# An antibody Fv on a bacterial phosphatase-like domain: a study in interface chemistry

## The target and its site

The target is a beta-lactamase hydrolase-like protein from Bacteria with a phosphatase-like domain; the sequence shown may be one domain of it.

Target sequence: MKKVTGCFYVSSQIDVGSVRLAKEQGFDQIICNRPNNEENDQVDYEVIEAEAIDQGLEFNFVPICSGNINLEAIQKTRQLLSEKKKTLAYCRTGTRCITLWACAKASCKCPDKILENVRDAGYNLDYLREFLIDLKPTS

The binder is an antibody Fv, a VH paired with a VL.

Starting design, VH and VL: VH: EVQLQQSGAELVKPGASVKISCKASGYTITSYAMNWVKQSRGKSLEWIGYILPNVEYTNYNQRFKGKATLTVDKSSSTAYIQLNSLTSEDSAVYYCARDNDDEFGVLGYWGQGTSVTVSS VL: DIVMTQTTSSLSASLGDRVTISCRASQDINNWLNWYQQKPDGTVKLLLYYASNLQSGVPSRFSGSGSGTDYSLTISNLEPEDIATYYCQQYDTLPLTFGGGTKLEIK

Computed backbone of the complex, before any changes:
């Protein structure tokens, strides 16, 4: 798991043991950004969903293919994020998860600060700087 | 198997325009960024820019703004670069290159290259 | 722009040799560095990403090391198919930039 903020963490592919650990660590929500069947031995999201429900965690499936941007997924991610809800998002490497987070936060957070959080988590989304600026609502 | 098939060599006059195609197969073109790279004869590689095909968002190396235009046709799974106001300095091999799975800027798959020759 | 420098433009070596190709960035690029092989016919192939991660399908005789501003590609047990030009490329900051290349020739 990689910390992005106090309330949002990203991970590569997880298993049912990771769901139990997330409950013990005070997580409230799991978001899966990975479609099924990307790799042969990939755990299907339904297996993770079932364990999350058993542990009393909220589970949301917001799939995107690889690192390409999906405006509907950004909107959904914005709706799911809350400072009161500690969230673990996973995909193949965490990259899709943190990309959706960055785009979702562009409406209320300075792009420089977003990209700093991303680098501190071990990712690099510098190529999206101007896109994040463009996503900020004009007022 | 991911494959990027580029259009054939171009011989053009100064001042003309050229459009190079890059047909993607073995994956869904909207799922990955497409990059374009220039290599002048006997020289290193220069990054031109990328397109995010799903949202059709483009970002260009400043050196190529006004020179290059990146587009995509989702229905034919084909990315394009158009080069305008050609000069001898534009003579080069042009590559399309797709990002590796989840990693922007890691060019995991390359087209075969398209030679453009600008001659008087 | 981040300047990538490969001081050695051409290198000759014998089959079976261990070869090291160097790359220097004009600023810290935090391991956001790739290595590419370009064959004489123009075919380009990714070898390594994030300084040291081996791309799927690339032989294990290729390895990468370094950090900060200084990076290296090592080819152990040189084979005839390794005749190529090798490029480093950073992806820390746009624009993406490449080194000038190191042409490897077999004696």
């Amino acid at each position: 798991m990689k910390k992005v903020t106090g309330c949002f963490y990203v991970s590569s592919q997880i298993d049912v043991g990771s769901v139990r650990l997330a409950k013990e660590q005070g997580f409230d929500q799991i978001i899966c950004n990975r479609p099924n069947n990307e790799e042969n031995d990939q755990v299907d999201y339904e297996v993770i969903e079932a364990e999350a429900i058993d542990q009393g965690l909220e589970f949301n499936f917001v799939p995107i293919c690889s690192g390409n941007i999906n405006l509907e997924a950004i909107q959904k991610t914005r709706q799911l994020l809350s400072e009161k809800k500690k969230t673990l998002a996973y995909c193949r490497t965490g990259t899709r998860c943190i990309t959706l987070w960055a785009c979702a936060k562009a409406s209320c957070k300075c792009p420089d600060k977003i990209l700093e959080n991303v680098r501190d988590a071990g990712y690099n989304l510098d190529y999206l700087r101007e896109f994040l600026i463009d996503l900020k609502p004009t007022s | 198997e991911v494959q990027l098939q580029q259009s054939g060599a171009e011989l053009v006059k100064p001042g003309a325009s050229v459009k190079i195609s890059c047909k993607a197969s073995g994956y869904t073109i909207t799922s990955y960024a497409m990059n374009w790279v220039k290599q002048s004869r006997g020289k290193s590689l220069e990054w031109i820019g990328y397109i995010l095909p799903n949202v059709e968002y483009t970002n260009y190396n400043q050196r190529f703004k006004g020179k290059a235009t990146l587009t995509v046709d989702k229905s034919s799974s084909t990315a394009y670069i158009q080069l305008n106001s050609l000069t001898s300095e534009d003579s080069a091999v042009y590559y399309c290159a797709r990002d590796n799975d989840d990693e922007f800027g890691v060019l995991g798959y390359w087209g075969q290259g398209t030679s453009v020759t600008v001659s008087s | 722009d981040i300047v990538m420098t490969q001081t050695t433009s051409s290198l000759s070596a014998s089959l079976g040799d261990r070869v090291t190709i160097s790359c220097r960035a004009s600023q810290d690029i935090n391991n956001w560095l790739n290595w590419y092989q370009q064959k004489p016919d123009g075919t380009v192939k990714l070898l390594l990403y994030y300084a040291s991660n081996l791309q799927s399908g690339v032989p294990s005789r290729f390895s990468g090391s370094g950090s900060g501003t200084d990076y290296s590609l090592t080819i152990s047990n040189l084979e005839p198919e390794d005749i190529a030009t090798y490029y480093c490329q950073q992806y820390d900051t746009l624009p993406l930039t490449f080194g000038g290349g190191t042409k490897l020739e077999i004696k």

Residues are numbered sequentially along each chain. Structures and binding verdicts alike were computed; nothing here was measured in an experiment.

The site combines loops with helix surfaces. One loop, Cys65 to Asn70, is mostly small and polar and ends near the greasy Ile69 and Leu71. Beside it lie two basic residues, Arg92 and Arg96. Further along are Arg119, Tyr123 and Asn124, then a helical stretch from Asp126 to Asp134 that includes Tyr127 and Phe131. In the starting model, VH covered the first loop, the arginine pair and much of the helical stretch, while VL sat over Arg119 to Tyr127. This starting design was the first reference, the best design so far against which each new one was compared.

## CDR-H2 and its neighbors

The first design carried E56G, in CDR-H2 of VH. With this mutation, the overall complex was predicted to be more loosely bound, so the reference stayed as it was. Neither Glu56 nor Gly56 held a steady contact with the target, so the contacts do not explain the loss. Glycine makes a loop more flexible, which may have played a part.

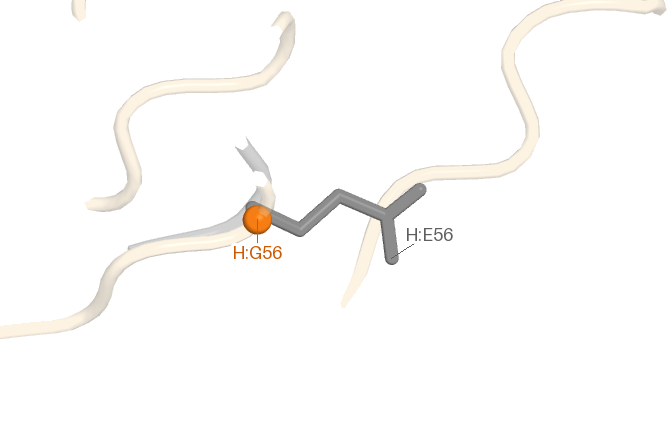
Close-up of E56G in VH, old side chain gray and new one orange; no target residue, which would be blue, is close enough to be drawn. Throughout, dashed lines are the polar contacts of just the one model drawn; only those that persist from model to model count as bonds in the text.

The next design paired D102Y, in CDR-H3 of VH, with W32H, in CDR-L1 of VL. The pair was predicted to hurt binding badly, and the reference was kept. Asp102 had hydrogen-bonded to the target's Ser66 and formed salt bridges with Arg92 and Arg96; Trp32 had packed on Tyr123 and Asn124. The new model did not settle on a trustworthy pose, so the replacement contacts are unknown. Loss of a negative charge opposite two arginines is a plausible cause, but the two mutations cannot be separated.

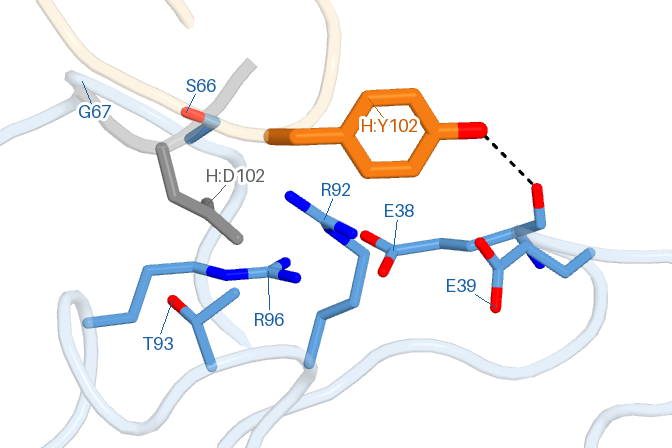
Close-up of D102Y in VH, with target residues Ser66, Arg92 and Arg96 among those drawn.

Another design joined Y50G, in CDR-H2 of VH, to D92N, in CDR-L3 of VL. Its predicted binding was weaker than that of the reference, which remained in place. The side chain of Tyr50 had packed on the target's Tyr127 and hydrogen-bonded to its backbone; Gly50 touched nothing steadily. Asn92 kept the backbone hydrogen bonds to Arg119 and Asn124 and added a side-chain one to Arg119, but lost the salt bridge there. VH Tyr57 and Asn59 gained hydrogen bonds to the backbone of Tyr127. These apparently did not make up for the lost aromatic side chain and charge pairing, though their shares are unknown.

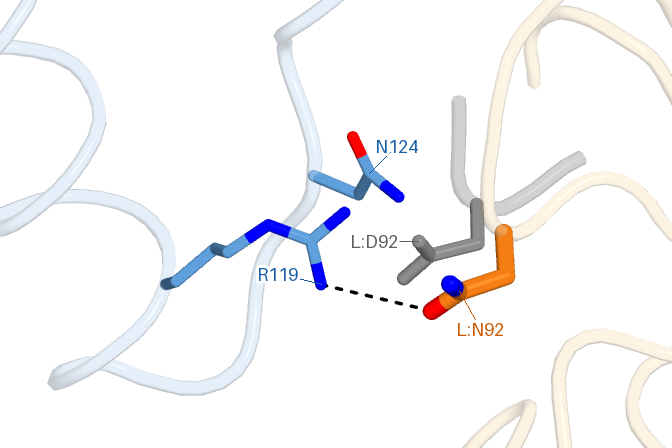
Close-up of D92N in VL, with target residues Arg119 and Asn124.

## CDR-H1, CDR-H3 and the light-chain tryptophan

S31L, in CDR-H1 of VH, came together with W32N, in CDR-L1 of VL. With both, the complex was predicted to be far more loosely bound, and the reference did not change. Ser31 had made only slight contact with the loop from Cys65 to Asn68, whereas Trp32 had packed firmly on Tyr123 and Asn124. No reliable pose emerged for the variant. Asparagine lacks the broad aromatic face of tryptophan, which may explain part of the loss, but leucine at position 31 could also have contributed.

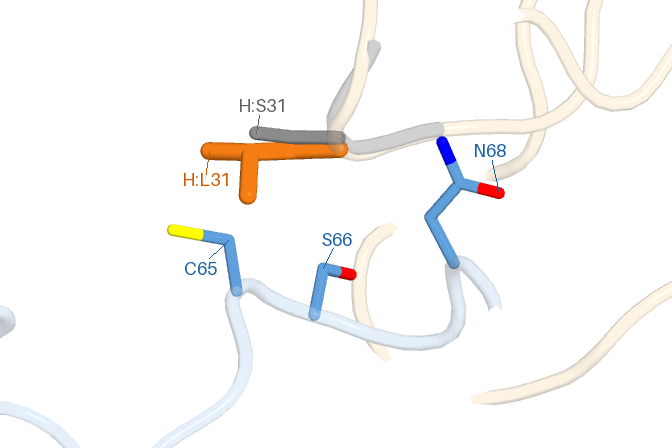
Close-up of S31L in VH, the variant laid onto the earlier design's pose, with target residues Cys65, Ser66 and Asn68.

The following design combined D102T in VH with W32L in VL. The combination was predicted to be strongly harmful to binding, so the reference was retained. The starting contacts were those already described: Asp102 with Ser66 and the two arginines, Trp32 with Tyr123 and Asn124. The variant's own pose was again uncertain. Threonine is polar but uncharged, so it could not have restored the salt bridges; what the leucine contributed cannot be told.

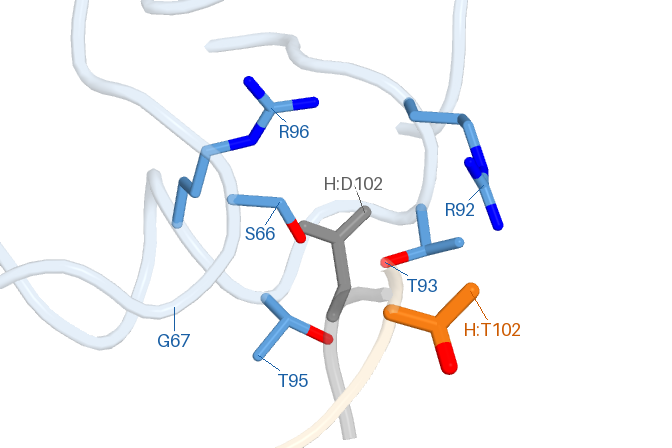
Close-up of D102T in VH, with target residues Ser66, Arg92, Thr95 and Arg96 among those drawn.

## CDR-H2 over the helical stretch

Y57V, in CDR-H2 of VH, was tried with L94Y, in CDR-L3 of VL. The variant's predicted binding was far weaker than the reference's, and the reference stood. Tyr57 had packed on the target's Phe131 and hydrogen-bonded to its backbone; Leu94 had packed on Tyr127, with a backbone hydrogen bond to Asp126. The new interface could not be modelled with confidence. Valine has neither an aromatic ring nor a hydroxyl, a likely handicap at position 57, but L94Y may share the blame.

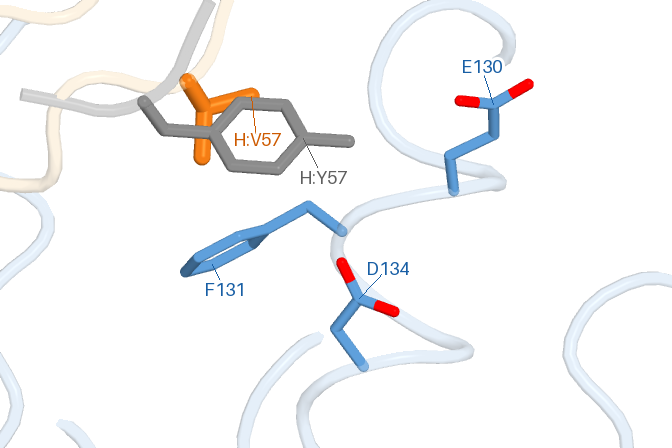
Close-up of Y57V in VH, with target residues Glu130, Phe131 and Asp134.

L94Y returned in VL alongside V55Y, in CDR-H2 of VH. With this pair, the complex was predicted to be more loosely bound, and the reference was unchanged. Val55 had packed on Ile69 and Leu71. Tyr55 reached more of the target, packing on Ile69, Asn70 and Phe131 and hydrogen-bonding to the backbone of Ile69 and Leu71. Tyr94 kept the backbone hydrogen bond to Asp126 but no longer packed on Tyr127. That lost packing may have counted against the design, although the larger tyrosine at position 55 is not cleared.

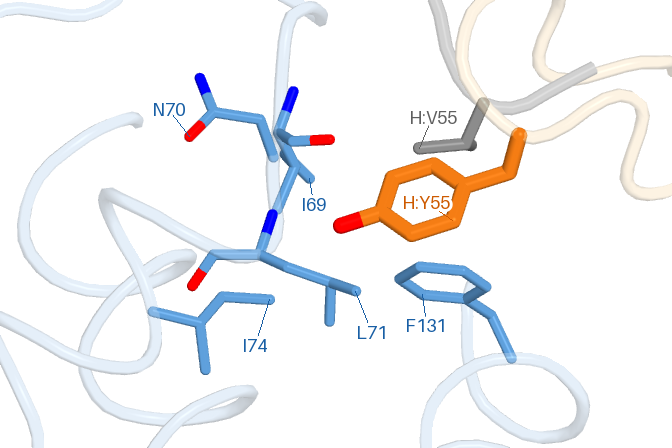
Close-up of V55Y in VH, with target residues Ile69, Asn70, Leu71, Ile74 and Phe131.

L52N, in CDR-H2 of VH, was paired with W32K, in CDR-L1 of VL. The two together were predicted to damage binding severely, leaving the reference in place. Leu52 had packed on the target's Ile69, and Trp32 on Tyr123 and Asn124. The variant's pose was not dependable. Both mutations replaced a hydrophobic side chain with a polar or charged one, a poor exchange where packing was the main contact, but neither can be singled out.

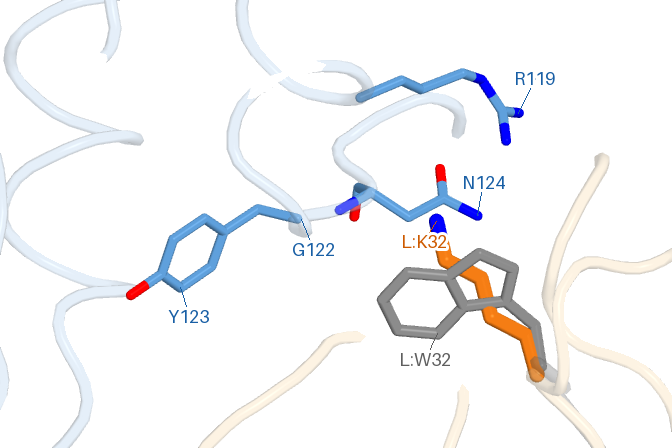
Close-up of W32K in VL, the variant laid onto the earlier design's pose, with target residues Arg119, Gly122, Tyr123 and Asn124.

Two CDR-H2 mutations in VH, Y50F and N59L, were then made together. Predicted binding was weaker than that of the reference, which was kept. Phe50 still packed on the target's Tyr127 but, lacking the hydroxyl, lost the hydrogen bond to its backbone. Asn59 had only brushed Tyr127 and Glu130; Leu59 packed on Tyr127. VL Leu94 also lost its backbone hydrogen bond to Asp126. The added greasy contact apparently did not repay the lost polar ones.

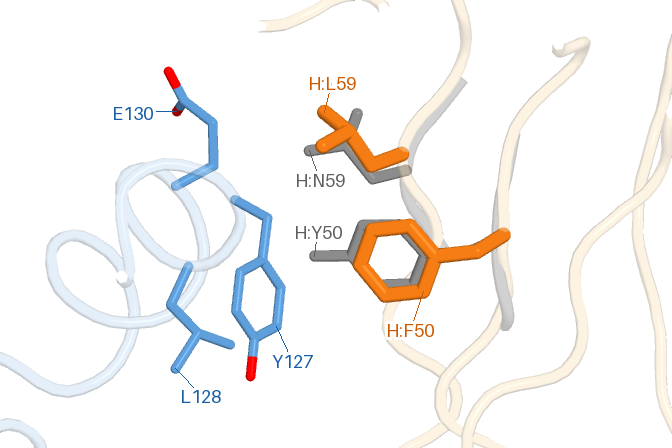
Close-up of Y50F and N59L in VH, with target residues Tyr127, Leu128 and Glu130.

## The acidic pair of CDR-H3

D101E, in CDR-H3 of VH, was made alone. With it, the complex was predicted to be more tightly bound, and this design became the new reference. Asp101 had offered only a backbone hydrogen bond to Ser66. Glu101 formed salt bridges with Arg92 and Arg96, packed on Ser66 and Arg92, and made a backbone hydrogen bond to Arg92. It also lay near the target's Glu38, a like charge. The longer acid probably helped by reaching the arginines, at a cost the model judged acceptable.

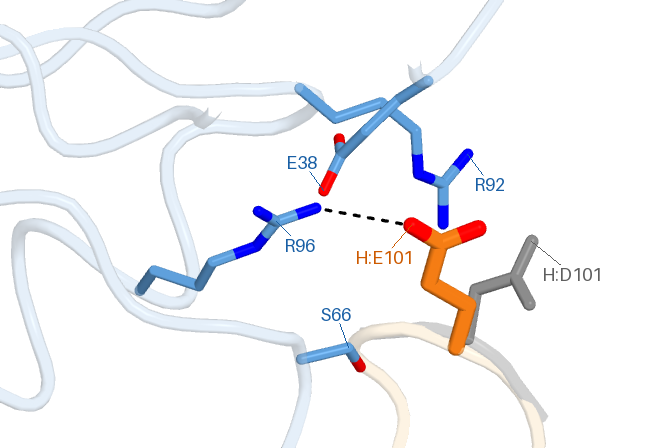
Close-up of D101E in VH, with target residues Glu38, Ser66, Arg92 and Arg96.

On this reference, V55Y in VH was combined with D92S in VL. The pair was predicted to be highly unfavorable for binding, and the D101E design remained the reference. Tyr55 packed on Ile69, Asn70 and Phe131 and hydrogen-bonded to the backbone of Leu71. Ser92 kept a backbone hydrogen bond to Asn124 but lost both the backbone one to Arg119 and the salt bridge. Removing the negative charge beside Arg119 is a reasonable explanation, but V55Y was present too.

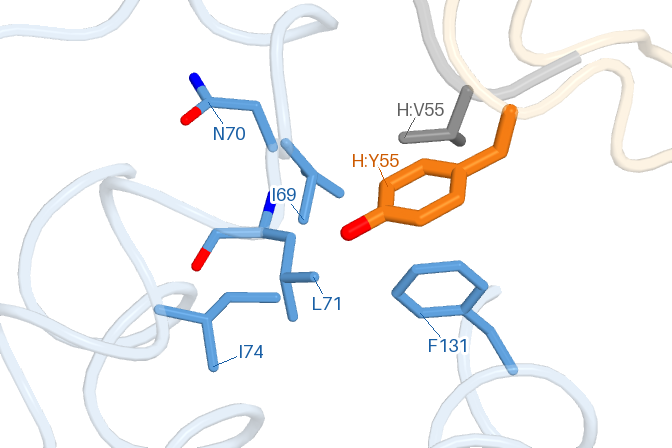
Close-up of V55Y in VH, with target residues Ile69, Asn70, Leu71, Ile74 and Phe131.

Y50F, in CDR-H2, was next joined to D102A, in CDR-H3, both in VH. This variant's predicted binding was far weaker than the reference's, so the reference held. Phe50 again kept its packing on Tyr127 without the hydrogen bond. Asp102 had bridged Arg92 and Arg96 and hydrogen-bonded to Ser66 and Thr95; Ala102 only grazed Arg92 and Thr95. The missing charge probably mattered, with Y50F a possible contributor.

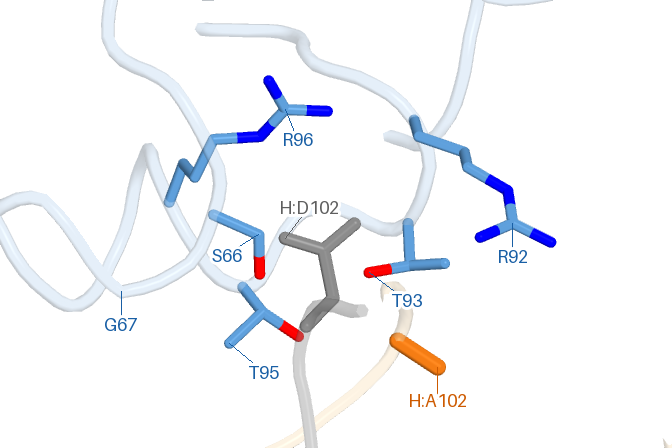
Close-up of D102A in VH, with target residues Ser66, Arg92, Thr95 and Arg96 among those drawn.

## The tips of CDR-H1 and CDR-H3

S31D and A33V, both in CDR-H1 of VH, were introduced together. With them, the complex was predicted to be more tightly bound, and the design became the new reference. Ser31 had shared a backbone-to-backbone hydrogen bond with Asn68; Asp31 made one with Gly67 and packed on Cys65. Val33 came only lightly near Gly67. Leu52 gained packing on Phe131, and Asn54 and Val55 on Asn70, while several hydrogen bonds elsewhere disappeared. The extra packing may account for the gain, but the two mutations were not tested apart.

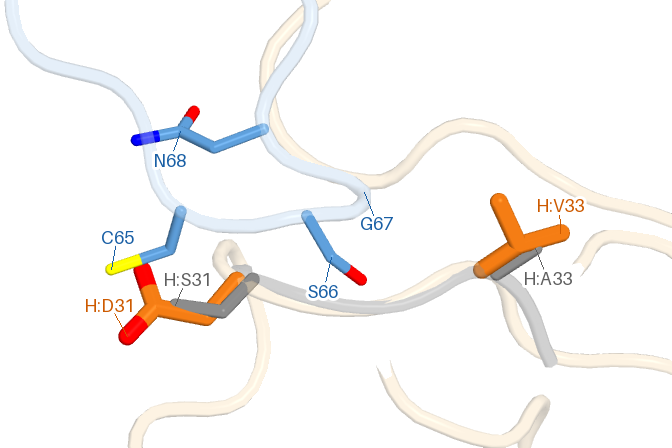
Close-up of S31D and A33V in VH, with target residues Cys65, Ser66, Gly67 and Asn68.

F104P and G105Q, neighbors in CDR-H3 of VH, were also made together. The pair was predicted to help binding, and this design replaced the reference. Phe104 had packed on Tyr127; Pro104 packed on both Thr95 and Tyr127. Gly105 had made no steady contact, whereas Gln105 packed on Tyr127. The wider contact around Tyr127 is a plausible reason, though credit cannot be divided.

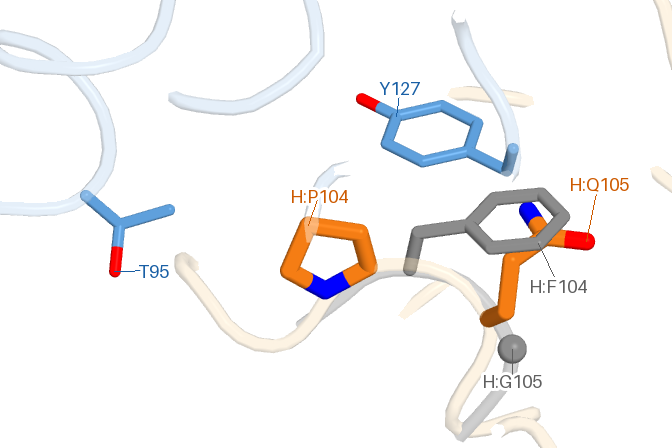
Close-up of F104P and G105Q in VH, with target residues Thr95 and Tyr127.

T30R, in CDR-H1, and N59E, in CDR-H2, were then placed in VH. This variant's predicted binding was weaker than that of the reference, which was not replaced. Arg30 did little more than graze Asn68, much as Thr30 had grazed Gly67 and Asn68. Glu59 packed on the target's Glu130, and Tyr57 lost its hydrogen bonds to Asp134 and the backbone of Glu130. Two acids side by side tend to repel, which may explain the result, but T30R was not tested separately.

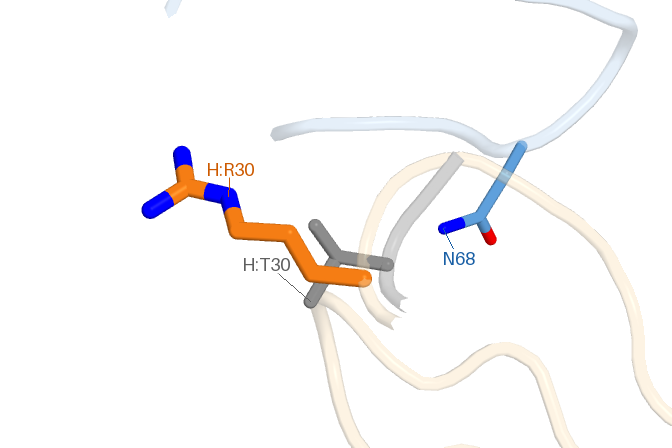
Close-up of T30R in VH, with target residue Asn68.

The overall best was therefore the design carrying D101E, S31D, A33V, F104P and G105Q, all in VH. Its predicted binding was far stronger than that of the starting design.

Final design, VH and VL: VH: EVQLQQSGAELVKPGASVKISCKASGYTITDYVMNWVKQSRGKSLEWIGYILPNVEYTNYNQRFKGKATLTVDKSSSTAYIQLNSLTSEDSAVYYCARDNEDEPQVLGYWGQGTSVTVSS VL: DIVMTQTTSSLSASLGDRVTISCRASQDINNWLNWYQQKPDGTVKLLLYYASNLQSGVPSRFSGSGSGTDYSLTISNLEPEDIATYYCQQYDTLPLTFGGGTKLEIK

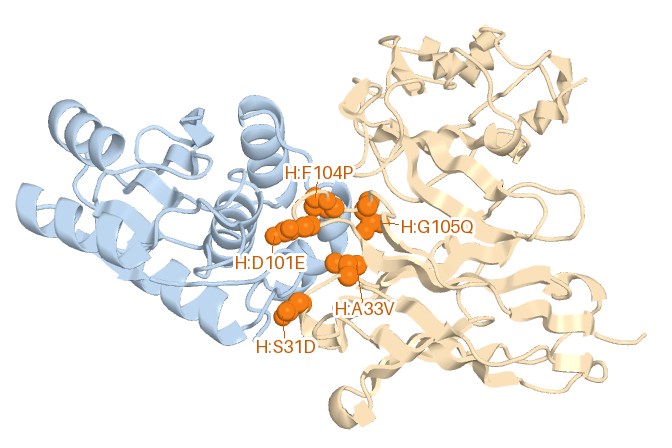
The whole final complex, target pale blue and binder pale orange, with the side chains that differ from the start shown as orange spheres.

## What this target wants from a binder

The predictions favored negative charge in CDR-H3 facing Arg92 and Arg96. Glutamate at VH position 101 has the clearest support, since D101E was tested alone. Aspartate at position 102 looked important as well: tyrosine, threonine and alanine there all came with large predicted losses, though always beside a second mutation. In VL, Asp92 appeared to suit Arg119, with the same reservation for asparagine and serine.

Over Tyr127 and the helical stretch, the predictions favored tyrosines that both pack and hydrogen-bond, at VH positions 50 and 57. They also favored compact hydrophobic residues at VH 52 and 55 and VL 94, and tryptophan at VL 32 against Tyr123 and Asn124. Every test at these positions was a combination, so these are preferences rather than proven needs. Proline and glutamine at VH 104 and 105 were favored as a pair, as were aspartate and valine at VH 31 and 33.

The predictions advise against removing acids that face the target's arginines, trading well-packed hydrophobic residues for polar ones, and, more tentatively, placing an acid beside Glu130. They also caution that more contact is not always better: Tyr55 touched more of the target than Val55, yet both designs containing it were predicted to bind less well.